User: The target is the Streptomyces sporulation and cell division protein, SsgA, from Propionibacteriales.

Target: MTHALPLRLIDGTGAALRLTAELRYDAADPYAVDAVFHTGEPRGVRWVFARELLSEGLFRPTGEGDVHVSPLVDENGRAIVLIELRSPDGEAVLHAPAEGLATFLQSTYSIISPGEESGHVDLDLLVEELRRSSGPAL

Starting binder: MNFTEEEQIDLIGAFYLLLLKIVRGGGGYPMSFNEKKLGKDLYKYMLKYSEEEQKEFYDLAYEFLKQQ

Predicted structure:
């Protein structure tokens, strides 16, 4: 399931650049939201978020390591989610519309409810797939 | 090996994230998870298996993670 979400990238001067994120959710990876940020590069920039991190960040500041997500009100009084990304190459600040992110997450909840993720993980199958992907030594 | 509950939580969390990177196409991308919280959730799921099956899984996870 894929959803396009318009965002603003905030640079160091506070200027905003508009970009699009493609958000993906697959029941095979029930804990994860796969994001591709289209920043002008042909393939975009890919990031994997915990679904729960995005869900919590709609309502309160939350974060782990290189990612912090928190609710904010923009200069026009609109509800947004502030997403701060850190890498060795620098920091990025994104403003996502809270309503659009919430709509995406609700769509994922209709596939797998919050708190039911582990019941859709077949660890034996994942280990078997890992063994097949690694293969015997050639 | 005999792992404590906390060690099992850490092992299954790290192992799932490794599998996500390698098998499910998430590899080579920045990932943002609370590894401890993920591990706690998956640990509870593993309690549905026999003690023998759980031990085999955690030994396997340890060996794979050690090679990283």
């Amino acid at each position: 399931m894929t959803h396009a979400l318009p965002l603003r990238l905030i640079d160091g001067t506070g200027a905003a650049l508009r970009l699009t994120a493609e958000l993906r959710y697959d029941a095979a990876d029930p804990y994860a939201v796969d994001a591709v940020f289209h920043t002008g590069e042909p393939r975009g920039v890919r990031w994997v978020f915990a679904r729960e991190l995005l869900s919590e960040g709609l309502f309160r500041p939350t974060g782990e390591g290189d990612v912090h997500v928190s609710p904010l009100v923009d200069e026009n009084g609109r509800a947004i989610v502030l997403i701060e990304l850190r890498s060795p190459d620098g920091e990025a600040v994104l403003h996502a519309p809270a309503e659009g992110l919430a709509t995406f997450l609700q769509s994922t909840y209709s596939i797998i409810s919050p708190g039911e993720e582990s019941g859709h993980v077949d660890l034996d199958l994942l280990v078997e797939e890992l063994r097949r992907s690694s293969g015997p030594a050639l | 090996m005999n792992f404590t509950e906390e060690e099992q939580i850490d092992l299954i969390g790290a192992f799932y994230l490794l599998l996500l990177k390698i098998v499910r196409g998430g590899g080579g991308y920045p990932m943002s998870f609370n590894e401890k919280k993920l591990g706690k959730d998956l640990y509870k799921y593993m309690l549905k298996y026999s003690e023998e099956e759980q031990k085999e899984f955690y030994d396997l996870a340890y060996e794979f993670l050690k090679q990283q």

All structures, and all verdicts on whether binding rises, falls or holds, are computed rather than measured. What does R24M do in the first round?

Advisor: It is predicted to be harmless. Binder R24, in helix 1, forms a salt bridge with target D29 and touches L126. Methionine instead meets target D34 and V48, with a backbone hydrogen bond to R46, which may compensate. The start remains the running best.

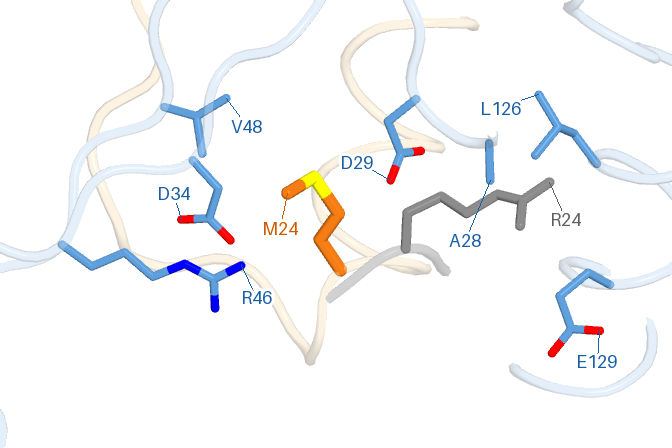
R24M near target D29, D34 and V48, with the old side chain gray, the new one orange and target residues blue. Dashes in these pictures mark polar contacts in a single prediction; the description keeps to bonds found in a majority of the models.

User: What about L42T with F57L?

Advisor: The pair gives a large predicted loss. Binder L42 in helix 2 rests against target Y31 and S118, and binder F57 in helix 3 against target L123. The variant cannot be placed reliably, but both smaller side chains plausibly cover less hydrophobic surface.

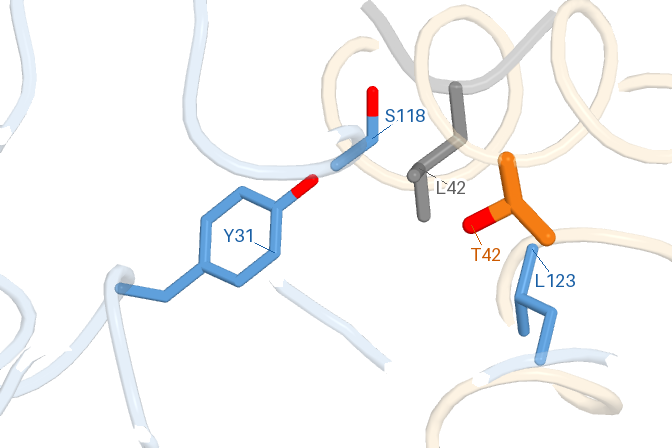
L42T beside target Y31, S118 and L123.

User: And R24I, N34M and K37E?

Advisor: They are predicted to weaken binding greatly, leaving no dependable model of the complex. Originally, binder R24 and K37 pair with target D29 and E52, while binder N34 grazes target E64. Putting glutamate opposite E52 may cause repulsion, though that substitution is not isolated.

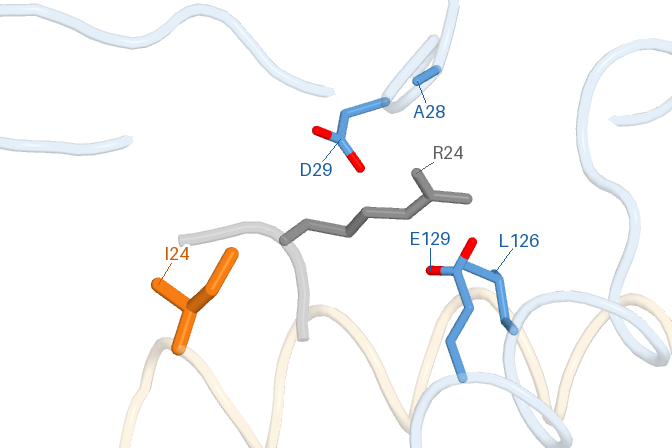
R24I, overlaid on the earlier pose, near target D29 and L126.

User: How do N34S and Y45A fare?

Advisor: Predicted binding is about unchanged. Binder S34 finds no steady partner, and trimming Y45 in helix 2 gives up most of its contact with target S118 and G119, which seems dispensable. Binder D41 and L42 also lose target Y31, while L42 gains target V121.

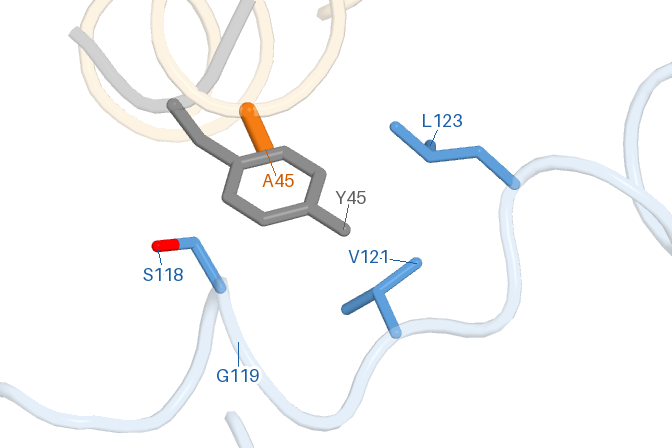
Y45A beside target S118, G119 and L123.

User: What comes of L19F with K37Y?

Advisor: A predicted loss. Binder L19 in helix 1 lies against target L126 and L130, where phenylalanine might crowd, and tyrosine cannot keep K37's salt bridge to target E52. Either could matter, as the variant's placement is uncertain.

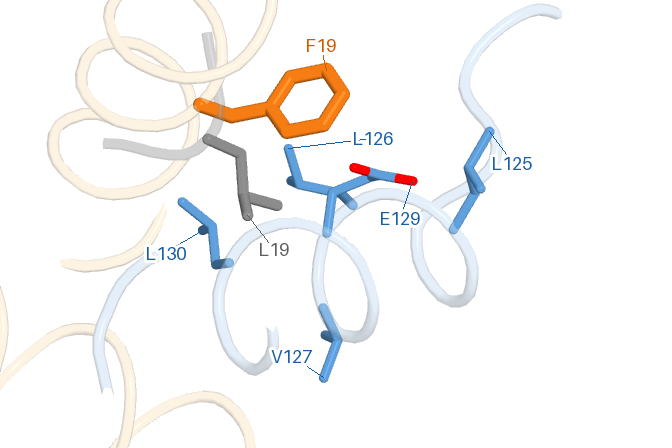
L19F among target L126, E129 and L130.

User: What about F15Q and N34Y?

Advisor: They are predicted to be harmful. Binder F15 in helix 1 covers target V127 and L130, a greasy surface that polar glutamine may suit poorly. Tyrosine also adds bulk to the binder loop near target E64. The new contacts cannot be read with confidence.

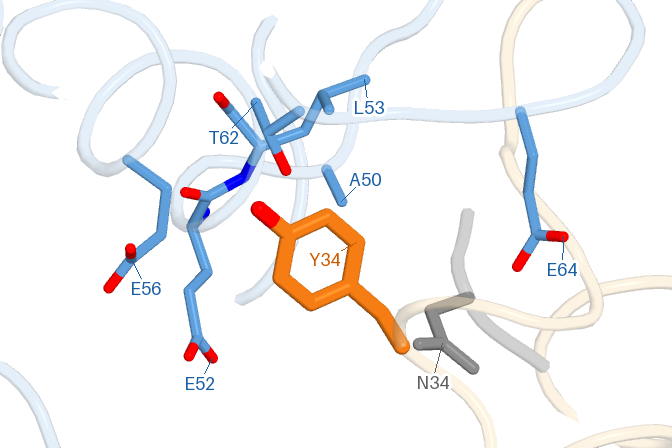
N34Y near target E52, L53 and E64.

User: And I22M with L42G?

Advisor: The predicted loss is large, with no trustworthy pose. Binder I22 originally touches target L130, and methionine at least stays hydrophobic. Glycine removes the side chain that meets target Y31 and S118 and may loosen binder helix 2, making it the likelier cause.

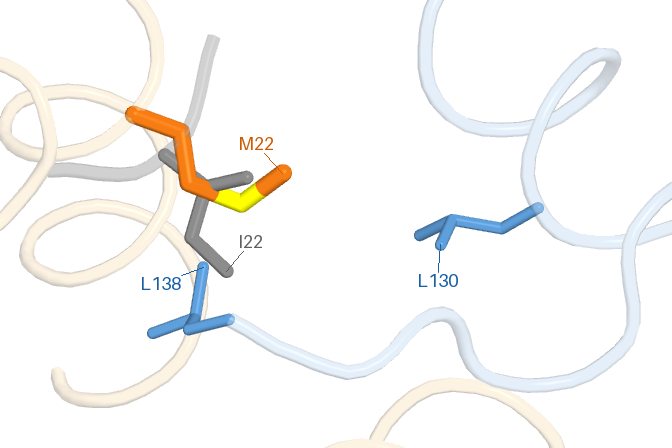
I22M near target L130 and L138.

User: What does D41I do alone?

Advisor: It is predicted to weaken binding. Binder D41 in helix 2 hydrogen-bonds to target Y31 but sits near the like-charged E117. Isoleucine can neither form that bond nor suffer that repulsion. Its placement is unclear, but a polar group appears preferable on balance.

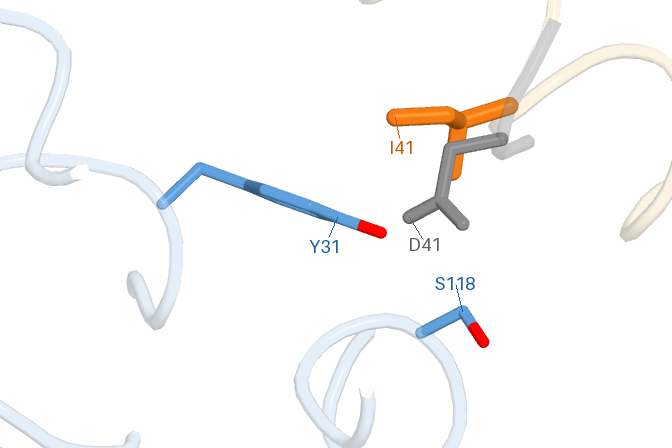
D41I beside target Y31 and S118.

User: How about T4S, M31Y and K37S?

Advisor: This round brings a predicted loss. Binder T4 has no lasting target contact, M31 on the binder strand touches target V48, and binder K37 pairs with target E52. Losing that charge or enlarging the strand residue could be responsible, and no reliable structure separates the two.

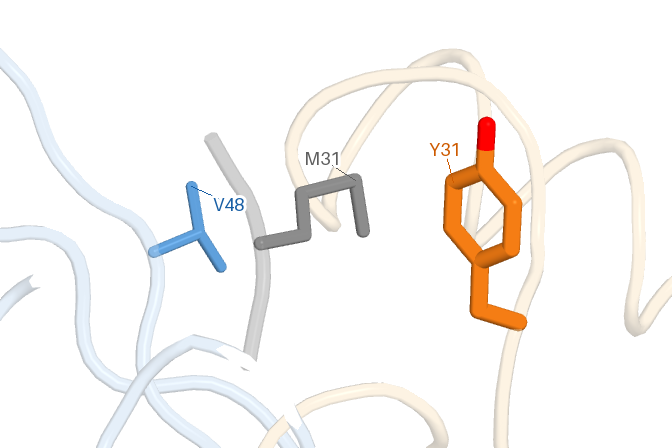
M31Y, overlaid on the earlier pose, beside target V48.

User: And P30F, S32W and K37R?

Advisor: Together they are predicted to be harmless. Binder R37 keeps the salt bridge to target E52. Positions 30 and 32 lose their backbone hydrogen bonds to target V48 and A50, but F30 touches V48, and W32 reaches target L53, T62, E64 and V67. These contacts, plus a backbone bond from binder Y29 to target R46, may balance the loss.

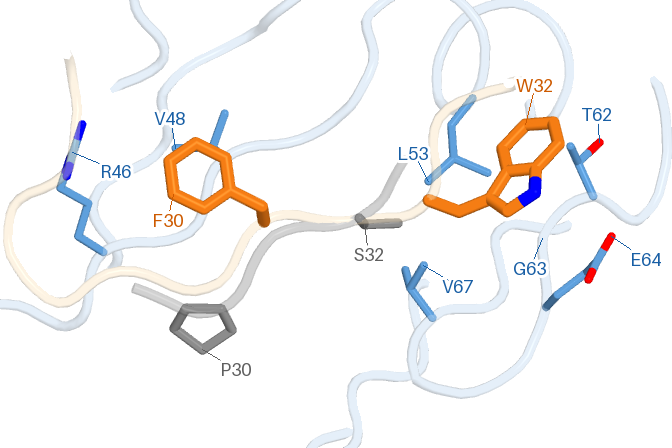
S32W and P30F near target V48, L53, E64 and V67.

User: What about R24Y with P30L?

Advisor: Predicted binding holds steady, so the start is still the running best. Binder Y24 replaces the salt bridge to target D29 with a hydrogen bond and spreads over D34, R46 and V48. That may offset binder L30 touching target V48 without proline's backbone bond.

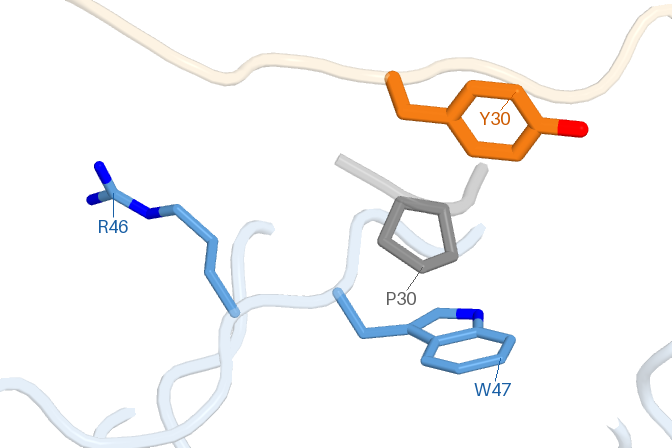
P30Y, overlaid on the earlier pose, near target R46 and W47.

User: Is that P30Y variant a separate round?

Advisor: Yes, F15D with P30Y comes just before R24Y with P30L, and is predicted to weaken binding relative to the start. Aspartate puts a charge where binder F15 meets hydrophobic target V127 and L130, which is probably costly. Tyrosine replaces a proline lying against target W47, but the new arrangement is too uncertain to apportion blame. The nearby R24Y and P30L pair, by contrast, leaves F15 intact.

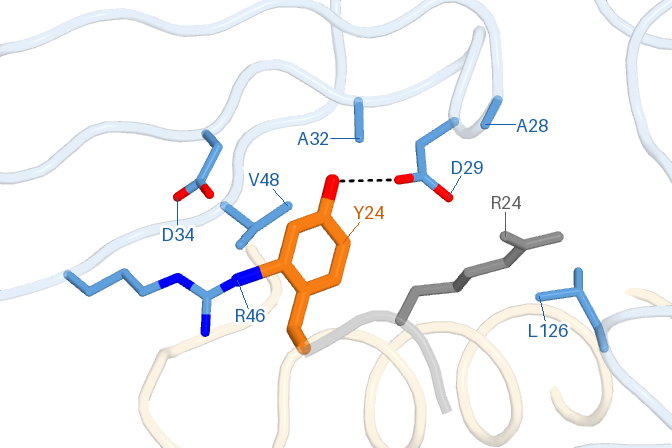
R24Y among target D29, D34, R46 and V48.

User: What does V23R do?

Advisor: It gives a large predicted gain and becomes the running best. Binder V23 in helix 1 touches target E129 and L130. Arginine instead reaches a target loop, forming a salt bridge with D29 and a hydrogen bond to the A28 backbone, so its length and charge seem well matched to this acidic spot. Binder R24 also gains target V48 and binder E56 pairs with target R131, while binder L60 leaves target V127.

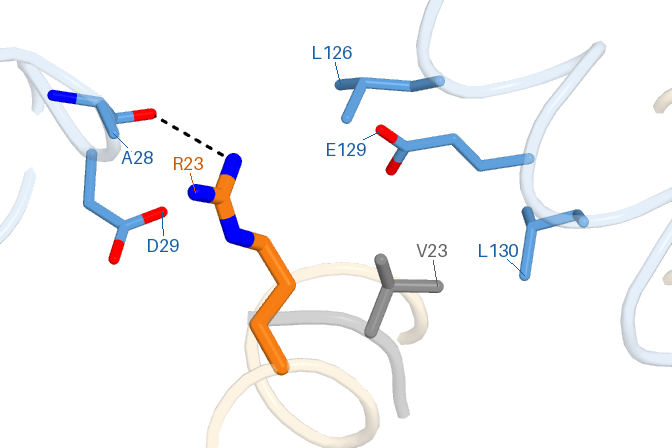
V23R near target A28, D29, E129 and L130.

User: On that design, what about D41L and L42F?

Advisor: They are predicted to be very harmful. Both binder residues still touch target Y31, and F42 adds target V121, but L41 cannot hydrogen-bond to Y31. This echoes D41I, although the bulkier ring may contribute too.

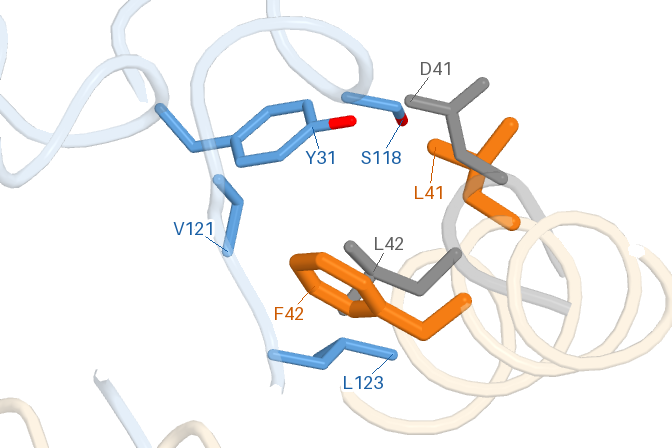
L42F and D41L beside target Y31 and V121.

User: And P30R with Y45A?

Advisor: The pair is predicted to strengthen binding, and both join the running best. Binder R30 keeps proline's contact with target W47 and backbone bond to V48, adds a backbone bond to R46, and reaches S87 and P88. Binder A45 only brushes target S118, while binder S32 and Y49 gain hydrogen bonds to the backbones of target E64 and L123. Extended strand pairing is a plausible cause, though neither substitution is tested alone.

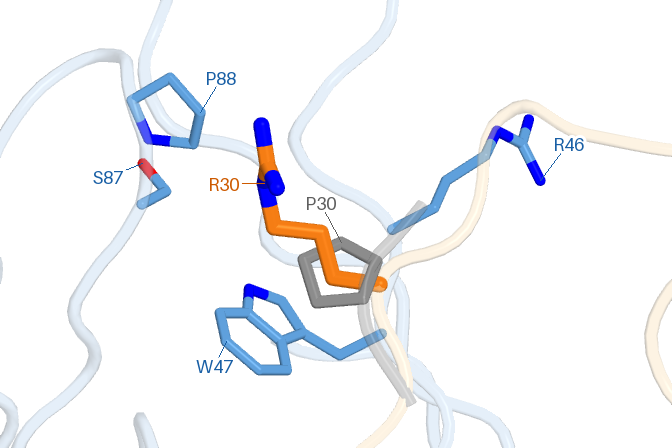
P30R beside target R46, W47, S87 and P88.

User: How do N34G, L42I and L60F fare?

Advisor: They bring a large predicted loss. Binder G34 nearly lets go of target E64, and binder I42 keeps target Y31 but loses V121. Binder F60 gains a firmer contact with target V127, yet the salt bridge from binder E56 to target R131 disappears. Every replacement of L42 so far accompanies a large loss, suggesting that leucine's shape matters.

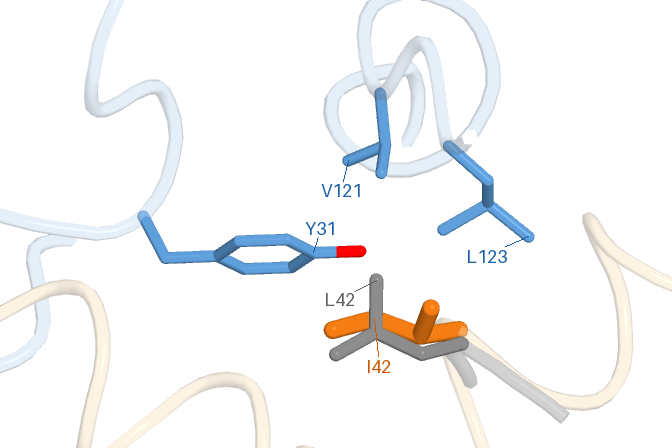
L42I near target Y31, V121 and L123.

User: What about L19M and L60H?

Advisor: No real change is predicted, and neither is kept. Binder M19 adds target L130 to L126 and E129, and binder H60 settles against target V127, which leucine only skims. Binder Y49 loses its hydrogen bond to target L123, perhaps cancelling those additions.

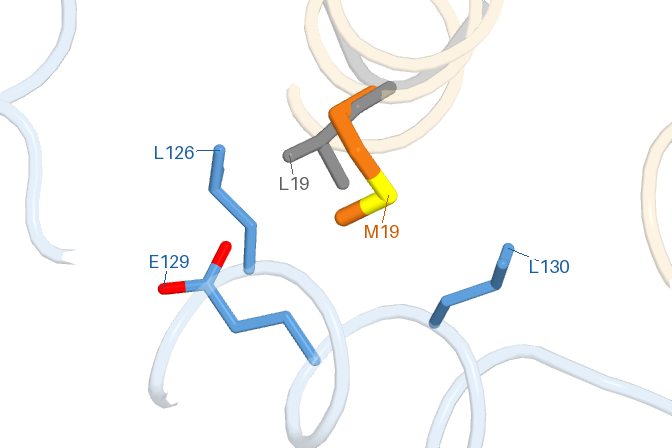
L19M beside target L126, E129 and L130.

User: And F57Y?

Advisor: It is predicted to be harmless, and the running best stands. The binder ring stays on target L123 and trades contact with V127 for a hydrogen bond to D124. Such a bond competes with water, which may explain why it buys nothing.

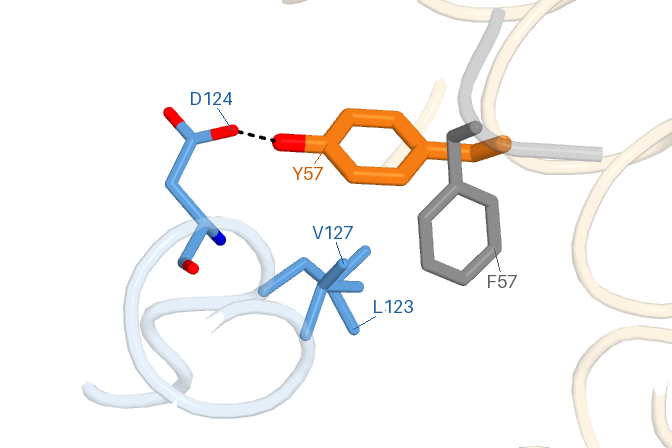
F57Y near target L123, D124 and V127.

User: What comes of F15A, S32A and Y49K?

Advisor: They are predicted to be helpful, and all are carried forward. Binder A32 keeps the backbone bonds to target V48 and A50, loses serine's bond to E64, and adds W47 and F49 alongside V67. Binder K49 still touches target L123, swapping a hydrogen bond to its backbone for a salt bridge with D124. Binder A15 largely withdraws from target L126 and L130, but binder L19 and L60 move onto L130, and binder Q67 bonds to the target S134 backbone. Alanine may be tolerated where glutamine and aspartate seem costly because it buries no polar group. No single substitution can take the credit.

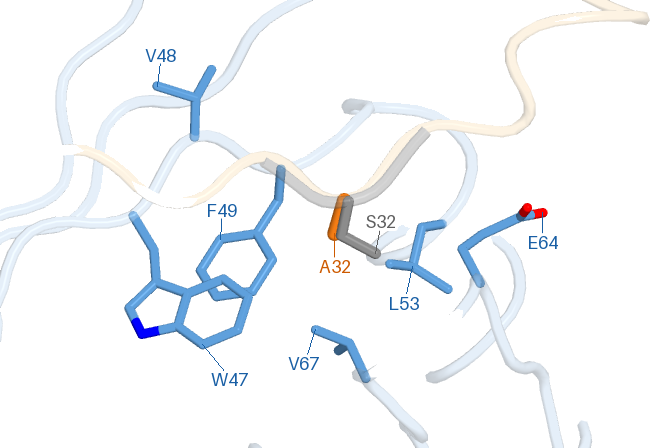
S32A among target W47, F49 and V67.

User: Which design is best overall?

Advisor: The one carrying F15A, V23R, P30R, S32A, Y45A and Y49K, a large predicted gain over the start: MNFTEEEQIDLIGAAYLLLLKIRRGGGGYRMAFNEKKLGKDLYKAMLKKSEEEQKEFYDLAYEFLKQQ

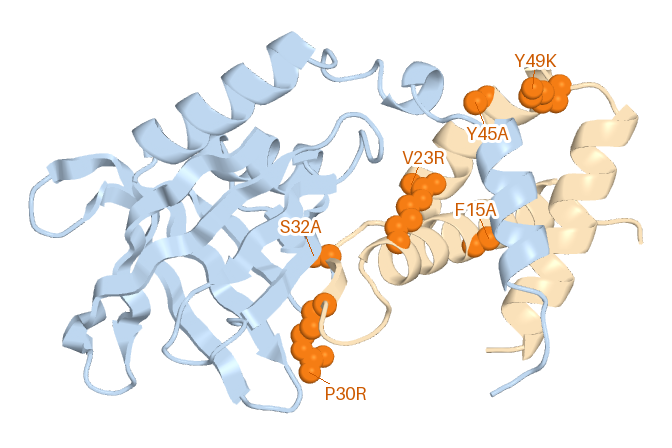
The final complex, with the target pale blue, the binder pale orange and side chains that differ from the start as orange spheres.

User: What does this target want from a binder?

Advisor: The predictions favor positive side chains facing its acidic residues. The clearest case is binder R23, which ends up pairing with target D29 and E129. Binder K37 and K49 likewise meet target E52 and D124, whereas binder position 24 also accepts methionine or tyrosine.

They also favor a binder strand paired with the backbone of target R46, V48 and A50, with arginine at 30 and alanine at 32 in the best design. Hydrophobic binder residues Y16, F33, L38 and L42 surround target Y31, while binder L19, F57, L60 and F64 cover target L130.

Avoid replacing binder D41 with a hydrophobic residue. With less certainty, since these substitutions come in combinations, avoid replacing L42, removing the positive charge at 37, or putting a polar side chain at 15.